# Side-chain swaps in a minibinder against a DUF4873 protein

The target is a DUF4873 domain-containing protein from *Streptomonospora*.

Target sequence: MSGMGDDEEEYHGPADLDFGESTAAVEAHVAGHFDPLMGAYRWVGRVAASPRVAEAVAAGRTSVLLRTPGGHEGRGTLSGPDVWGGYRVEGTGAPPFAVPEVDPARD

Starting binder sequence: SNALRNFIFQLGEDLYFKYGPTGQRKKVKKATEKFYEKYKNEKDKNKLIREMDKLFKELKKQQ

Predicted structure:
Amino acid sequence: MSGMGDDEEEYHGPADLDFGESTAAVEAHVAGHFDPLMGAYRWVGRVAASPRVAEAVAAGRTSVLLRTPGGHEGRGTLSGPDVWGGYRVEGTGAPPFAVPEVDPARD
Amino acid sequence: SNALRNFIFQLGEDLYFKYGPTGQRKKVKKATEKFYEKYKNEKDKNKLIREMDKLFKELKKQQ
Repeated sequence: MSGMGDDEEEYHGPADLDFGESTAAVEAHVAGHFDPLMGAYRWVGRVAASPRVAEAVAAGRTSVLLRTPGGHEGRGTLSGPDVWGGYRVEGTGAPPFAVPEVDPARD
Repeated sequence: SNALRNFIFQLGEDLYFKYGPTGQRKKVKKATEKFYEKYKNEKDKNKLIREMDKLFKELKKQQ
């Protein structure tokens, strides 16, 4: 009876944000699900406060590649900061964490 | 009104991901809906931030 409740994949832990010419090590917490209305996987989360991230965002660098251990990466966009200095990150398509393979019934 | 709802729901997502009780997003979304219904006429954004932070800290303690 203790089911999967949310049916969302999540990752919480260390990650790297790649801004192109630079990277920042961050603490990230992200989650996602397939959005049947949009027909795409959507993921969202937060990176904790980091001076390197704040500097990059202040310089206008908000398009990022978020990489987690195990070789997963997702392309996303930063927004913020929030009142605690963290940054929201969100993207569509391949997420920066493992997602179970889905076998579609048709093409 | 729509702006306040969006503010509260974004604040709730930020706090969920800040405090990190993985696997409880649906429970937290329901708590955020209840918070909005309770505070939908509140004009003090700093009070909303304080009260919602308090709520999410309490939710984390229950995991």

Every structure and binding outcome described here comes from computation rather than experiment.

## The first helix and a site outside the interface

The first mutant swaps binder Leu11 to Gln. The leucine lies in the first helix and rests against target Trp84. Given this swap, the mutant is expected to fall far short of the starting design in binding the target.

No reliable bound arrangement emerges, so the contacts of Gln11 are unknown. A polar amide is probably a poor substitute for a hydrocarbon side chain against the indole ring of tryptophan. Leu11 stays.

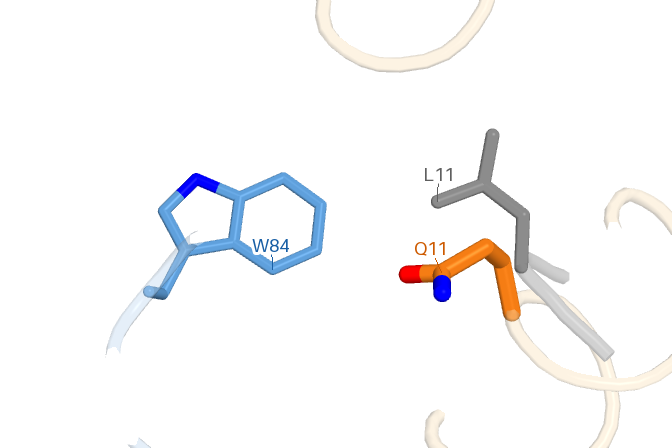
Leu11 to Gln is laid onto the earlier pose beside target Trp84, with the old side chain in gray, the new one in orange and the target in blue. These views use one predicted model apiece and draw its polar contacts as dashes; the text follows the consensus of the predictions, so the two can differ.

The next swap is Glu51 to Lys, in the binder's third helix, where the glutamate has no lasting contact with the target. Following this charge reversal, the target is predicted to be bound about as well as by the starting design.

Lys51 finds no partner either, and elsewhere a backbone hydrogen bond between binder Lys26 and target Asp6 disappears. The charge at position 51 seems to matter little, and the swap is not kept.

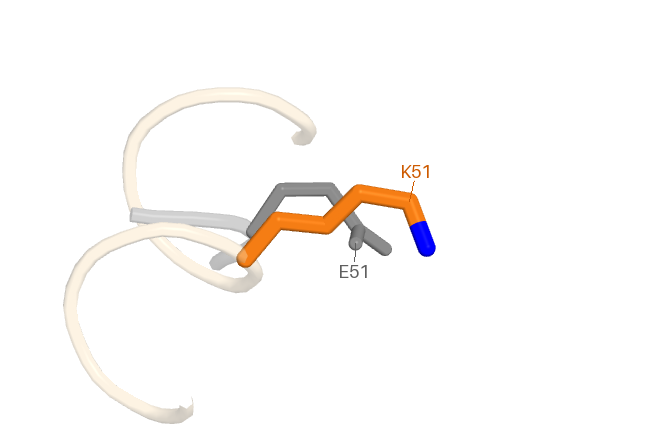
Glu51 to Lys is shown with no target residue near enough to draw.

Binder Lys18, near the end of the first helix, lies against target Arg46 and Trp84. If Lys18 is swapped to Pro, predicted binding is far poorer.

The model cannot place this mutant with confidence. Proline lacks the backbone NH that a helix uses for hydrogen bonding, and its ring cannot reach as far as lysine. Either defect could contribute.

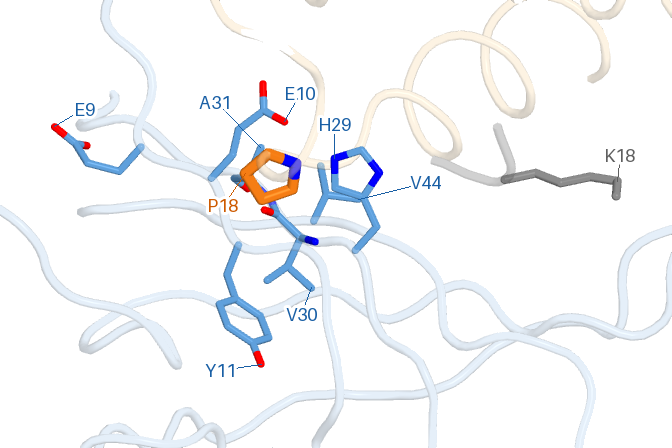
Lys18 to Pro is laid onto the earlier pose, with target residues including Glu10, His29, Ala31 and Val44.

Another mutant swaps Lys18 to Ile, putting a branched hydrocarbon at the same site beside target Arg46 and Trp84. Compared with the starting design, its modelled binding is much weaker.

Again there is no dependable pose. Isoleucine keeps the backbone NH, so proline's backbone chemistry cannot account for both results. The site may need the long, flexible stem of lysine to lie along the two target side chains.

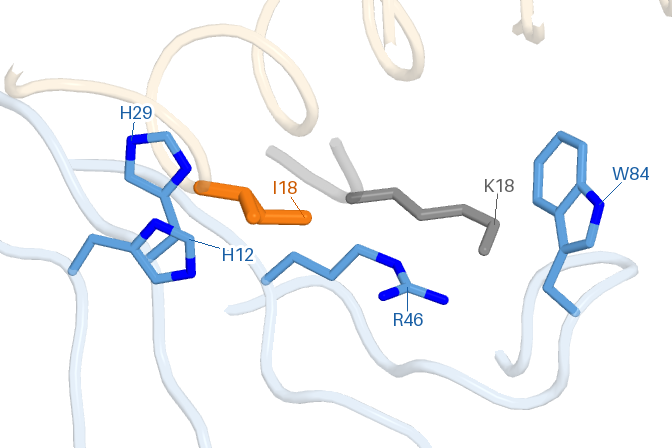
Lys18 to Ile is laid onto the earlier pose, with target His12, His29, Arg46 and Trp84.

Binder Tyr16 touches target Glu10 and His29 and forms a hydrogen bond to Glu10. Swapping Tyr16 to Phe removes only its hydroxyl group. For this mutant, predicted affinity holds roughly steady.

Phe16 still meets His29 but lets go of Glu10, and the backbone hydrogen bond between binder Lys26 and target Asp6 is also lost. The hydroxyl appears dispensable, perhaps because water can satisfy the glutamate about as well. The starting sequence remains the best design so far.

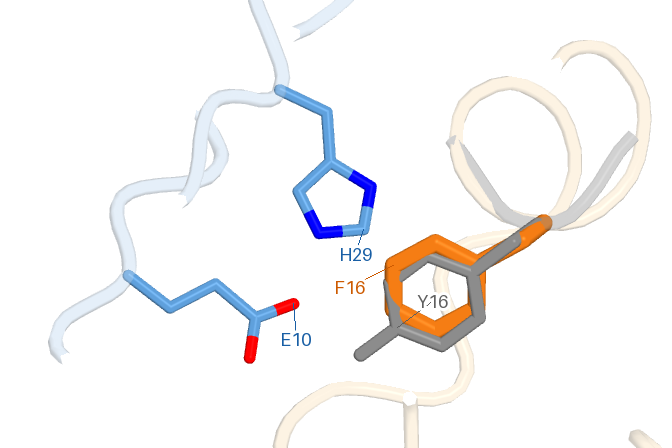
Tyr16 to Phe is shown with target Glu10 and His29.

## The loop and the helix leading into it

Binder Thr22, in the loop after the first helix, also touches target Glu10 and His29. The swap Thr22 to Leu is a predicted improvement in binding.

The contacts do not explain the gain. Leu22 has no consistent partner in this model, and neighboring Gly23 loses its backbone hydrogen bond to target Glu10. One possibility is that the loop prefers leucine because, unlike threonine, it does not branch at the beta carbon, next to the backbone. This mutant becomes the best design so far, and Leu22 is carried forward.

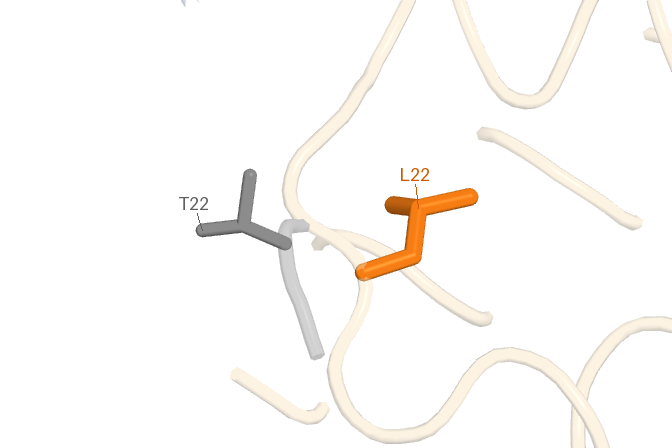
Thr22 to Leu is shown with the old binder laid onto the new pose and no target residue near enough to draw.

The next mutant combines Leu15 to Met with Lys18 to His. Both original binder residues touch target Trp84, and Lys18 also touches target Arg46. Given these swaps, the mutant is expected to bind less well than the best design so far.

Both new residues keep those contacts, and His18 adds a hydrogen bond to Trp84. Salt bridges form from binder Asp14 to target Arg88 and from binder Lys29 to target Glu8, while Asp14 no longer sits near the like charge of target Asp82. However, binder Leu11 loses Trp84, and binder Ile49 loses target Val83. The lost nonpolar packing may outweigh the polar gains, though neither swap can be singled out. Both are dropped.

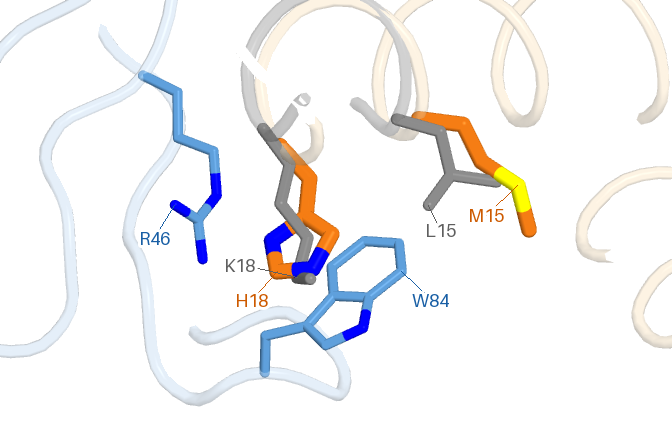
Leu15 to Met and Lys18 to His are shown with target Arg46 and Trp84.

Lys18 to Trp is then paired with Gly20 to Lys. Binder Lys18 lies against target Arg46 and Trp84, while Gly20, in the loop, only grazes target His12 and His29. Following these swaps, the target is predicted to be bound far worse than by the best design so far.

No trustworthy complex is obtained. Tryptophan may be too bulky for position 18, or the loop may need backbone angles that glycine adopts most easily. The pair cannot distinguish these explanations.

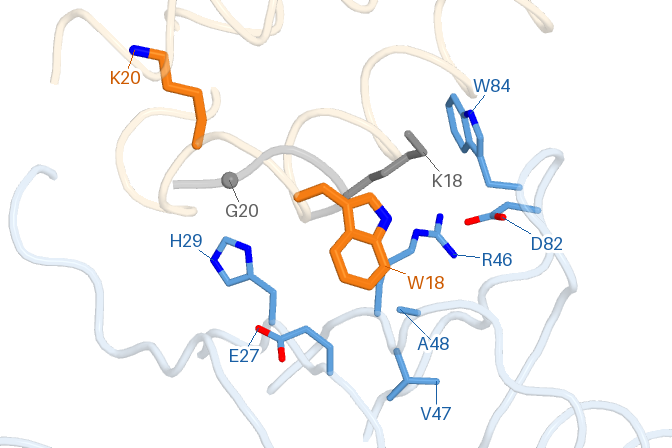
Lys18 to Trp and Gly20 to Lys are shown with target residues including His29, Arg46, Asp82 and Trp84.

Binder Phe17, in the first helix, covers a patch of target strands formed by His29, Val30, Ala31, Val44, Gly45 and Arg46. It also makes a backbone hydrogen bond to His29. If Phe17 is swapped to Ile, binding is expected to be far poorer.

The mutant's placement is too uncertain to assign contacts. The small target residues Ala31 and Gly45 plausibly leave room for a broad, flat ring, which the shorter, branched isoleucine cannot replace. Hydrophobicity alone does not seem sufficient, and Phe17 stays.

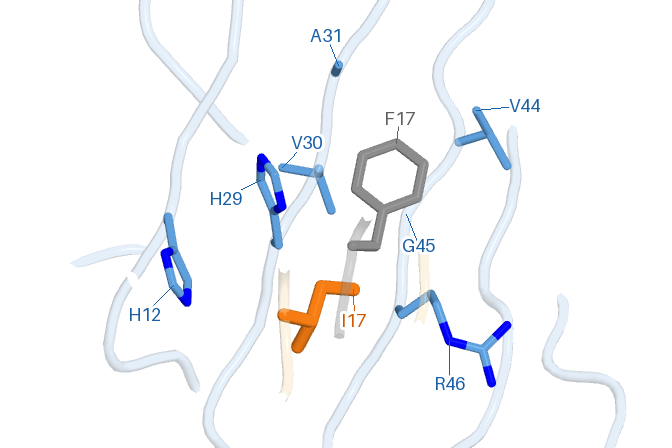
Phe17 to Ile is shown with target residues including His29, Ala31, Val44, Gly45 and Arg46.

## The Trp84 face and the loop

The next mutant carries Leu15 to Ala and Asn46 to Glu. Binder Leu15 rests on target Trp84, whereas Asn46, in the third helix, has no regular target contact. Against the best design so far, computed binding is much stronger.

Ala15 still touches Trp84, and Glu46 remains without a partner. Binder Asp14 now lies against Trp84 and forms a salt bridge with target Arg88, which binder Gln10 also contacts. In exchange, binder Glu13 loses its bridge to Arg88, and binder Tyr16 stops packing against target Glu10.

A smaller residue at position 15 may let the helix settle more closely around Trp84. Glu46 could also help through charge or helix stability, so the credit belongs to the pair. Both swaps join Leu22 in the new best design so far.

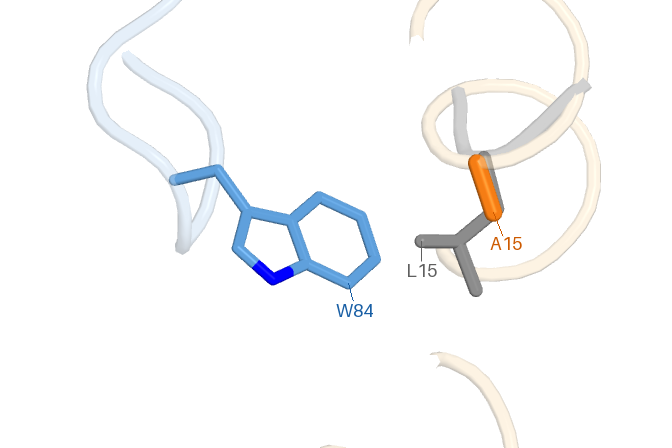
Leu15 to Ala is shown with target Trp84.

In the model of this updated design, binder Leu22 does touch the target, at Glu10, His12 and His29. The next mutant swaps Leu22 to Val together with Arg5 to Glu, at a first-helix site with no persistent target contact. For this mutant, predicted affinity declines.

Val22 reaches only Glu10, and Glu5 gains no partner. The shorter, beta-branched valine may be unable to span the target histidines, although the charge reversal at position 5 could contribute. Neither swap is kept.

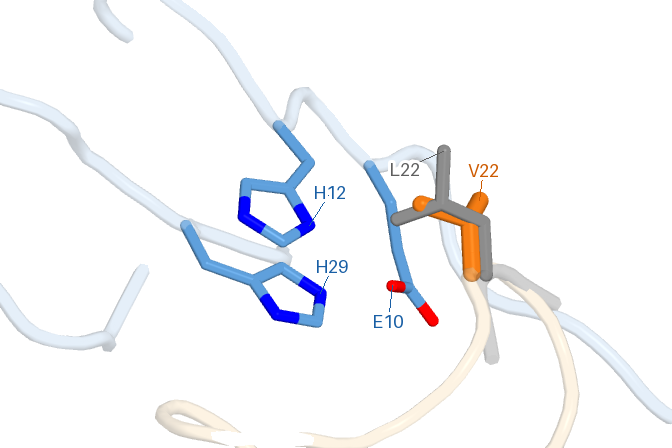
Leu22 to Val is shown with target Glu10, His12 and His29.

Leu22 to Val appears again, now with Leu4 to Pro. Binder Leu4 sits early in the first helix and does not regularly touch the target, while Leu22 has the contacts just described. The predicted effect of this pair is impaired binding.

Neither new residue holds a target contact, and binder Lys18 no longer lies near the like charge of target Arg46. Proline may fray the helix, but the decline in both valine mutants suggests a cost at position 22, without isolating it.

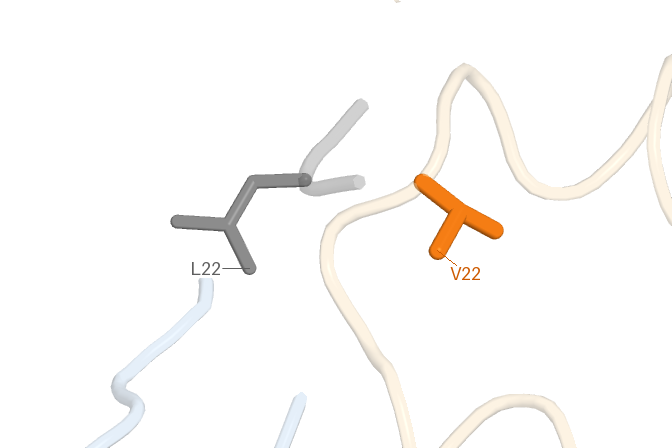
Leu22 to Val is shown with the old binder laid onto the new pose and no target residue within drawing range.

## The edges of the interface

Binder Gln10, in the first helix, lies against target Arg88 in the best design so far. Given the swap Gln10 to Val, the mutant is expected to fall far behind that design in binding.

The prediction yields no convincing bound pose. Valine is shorter than glutamine, lacks its polar tip and is less favorable in a helix, so it may both lose Arg88 and unsettle the main binding helix. Gln10 stays.

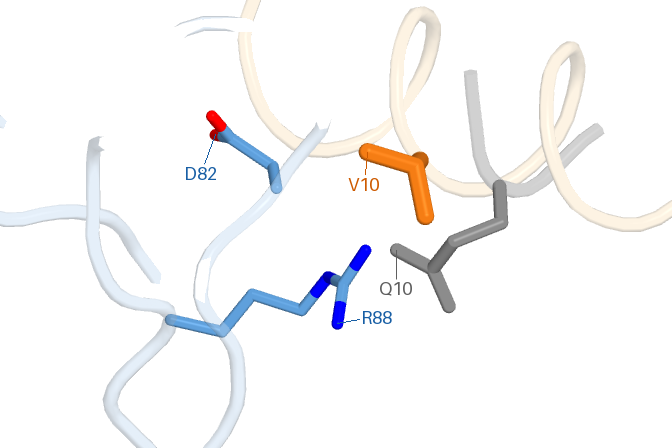
Gln10 to Val is laid onto the earlier pose, with target Asp82 and Arg88.

The next mutant combines Arg25 to Phe with Asp53 to Thr. Binder Arg25, in the second helix, forms a salt bridge with target Glu8, and Asp53, in the third, just brushes target Trp84. Following these swaps, the target is predicted to be bound about as well as before.

Phe25 gives up the bridge, but meets target Ala31 and Val44 and makes a backbone hydrogen bond to target Glu10. Thr53 stays marginal. Binder Tyr19 gains contact with Trp84, binder Leu22 trades target His29 for Tyr11, and binder Glu13 replaces Asp14 in the bridge to target Arg88. Gains and losses apparently cancel, and the swaps are not adopted.

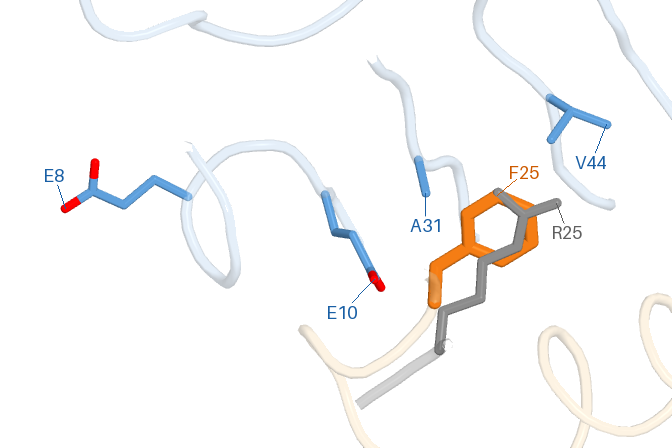
Arg25 to Phe is shown with target Glu8, Glu10, Ala31 and Val44.

Leu22 to Ile is paired with Asp53 to Asn. Binder Leu22 lies against target Glu10, His12 and His29, while Asp53 skims target Trp84. If both swaps are made, binding is expected to be poorer.

Asn53 packs against Trp84 and forms a hydrogen bond to it, but Ile22 has no stable target contact. Isoleucine is the same size as leucine yet shares the beta branch of threonine and valine. This points to shape at position 22, although an effect of Asn53 cannot be excluded. Both swaps are set aside.

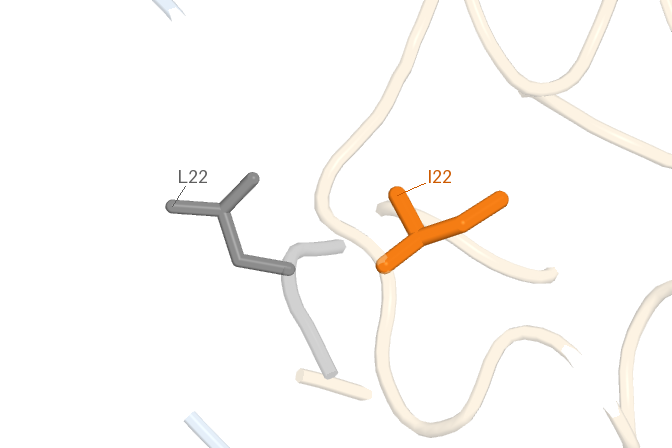
Leu22 to Ile is shown with the old binder laid onto the new pose and no target residue close enough to appear.

Another mutant swaps Ala15 to Gln and Lys26 to His. Binder Ala15 sits against target Trp84, and Lys26, in the second helix, makes only glancing contact with target Asp6. Relative to the best design so far, predicted binding is much weaker.

The bound arrangement is too doubtful to interpret. A larger, polar glutamine could crowd Trp84, which seems a likelier cause than a change to the faint Asp6 contact, but the swaps are not tested separately. Neither is kept.

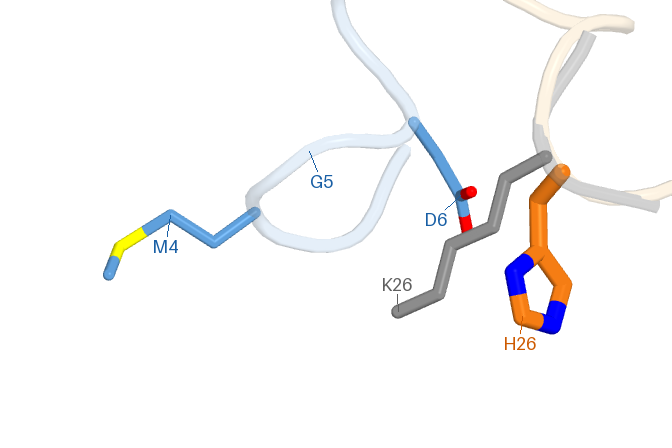
Lys26 to His is laid onto the earlier pose, with target Met4, Gly5 and Asp6.

## The whole interface

The best design overall carries Leu15 to Ala, Thr22 to Leu and Asn46 to Glu. Its interface is modelled with confidence, and it is predicted to bind far better than the starting design.

Final binder sequence: SNALRNFIFQLGEDAYFKYGPLGQRKKVKKATEKFYEKYKNEKDKEKLIREMDKLFKELKKQQ

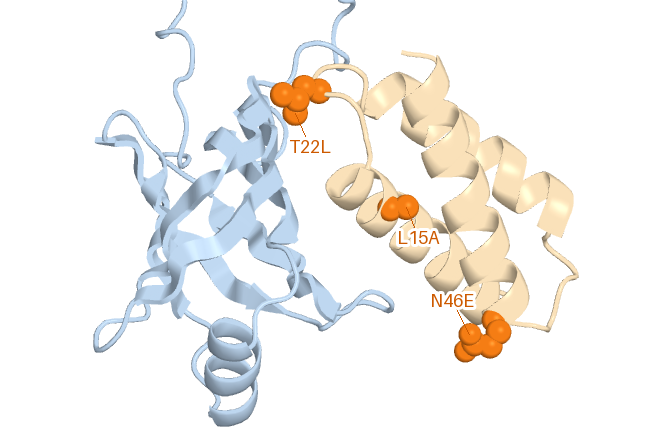
The final complex is shown with the target in pale blue, the binder in pale orange and the swapped side chains Ala15, Leu22 and Glu46 as orange spheres.

The predictions favor a binder whose first helix engages both the target's strand surface and its Trp84 loop. On the strands, they favor an aromatic ring at binder position 17, over target Ala31, Val44 and Gly45. Around Trp84, they favor nonpolar Leu11, long and flexible Lys18, and a small Ala15, whose benefit is seen only together with Glu46. Binder Ile49 adds packing against target Val83 and Trp84.

At the edges, the favored design meets target Arg88 with polar Gln10 and acidic Asp14, and places Leu22 against target Glu10, His12 and His29. Binder position 16 accepts either tyrosine or phenylalanine, position 51 tolerates a charge reversal, and positions 25 and 53 tolerate a joint change to phenylalanine and threonine.

The predictions argue against glutamine at position 11, proline at 18, and beta-branched residues at 10, 17, 18 and probably 22. They also discourage trading nonpolar packing for extra hydrogen bonds or salt bridges, since mutants that make this exchange can gain polar contacts and still be predicted to bind less well.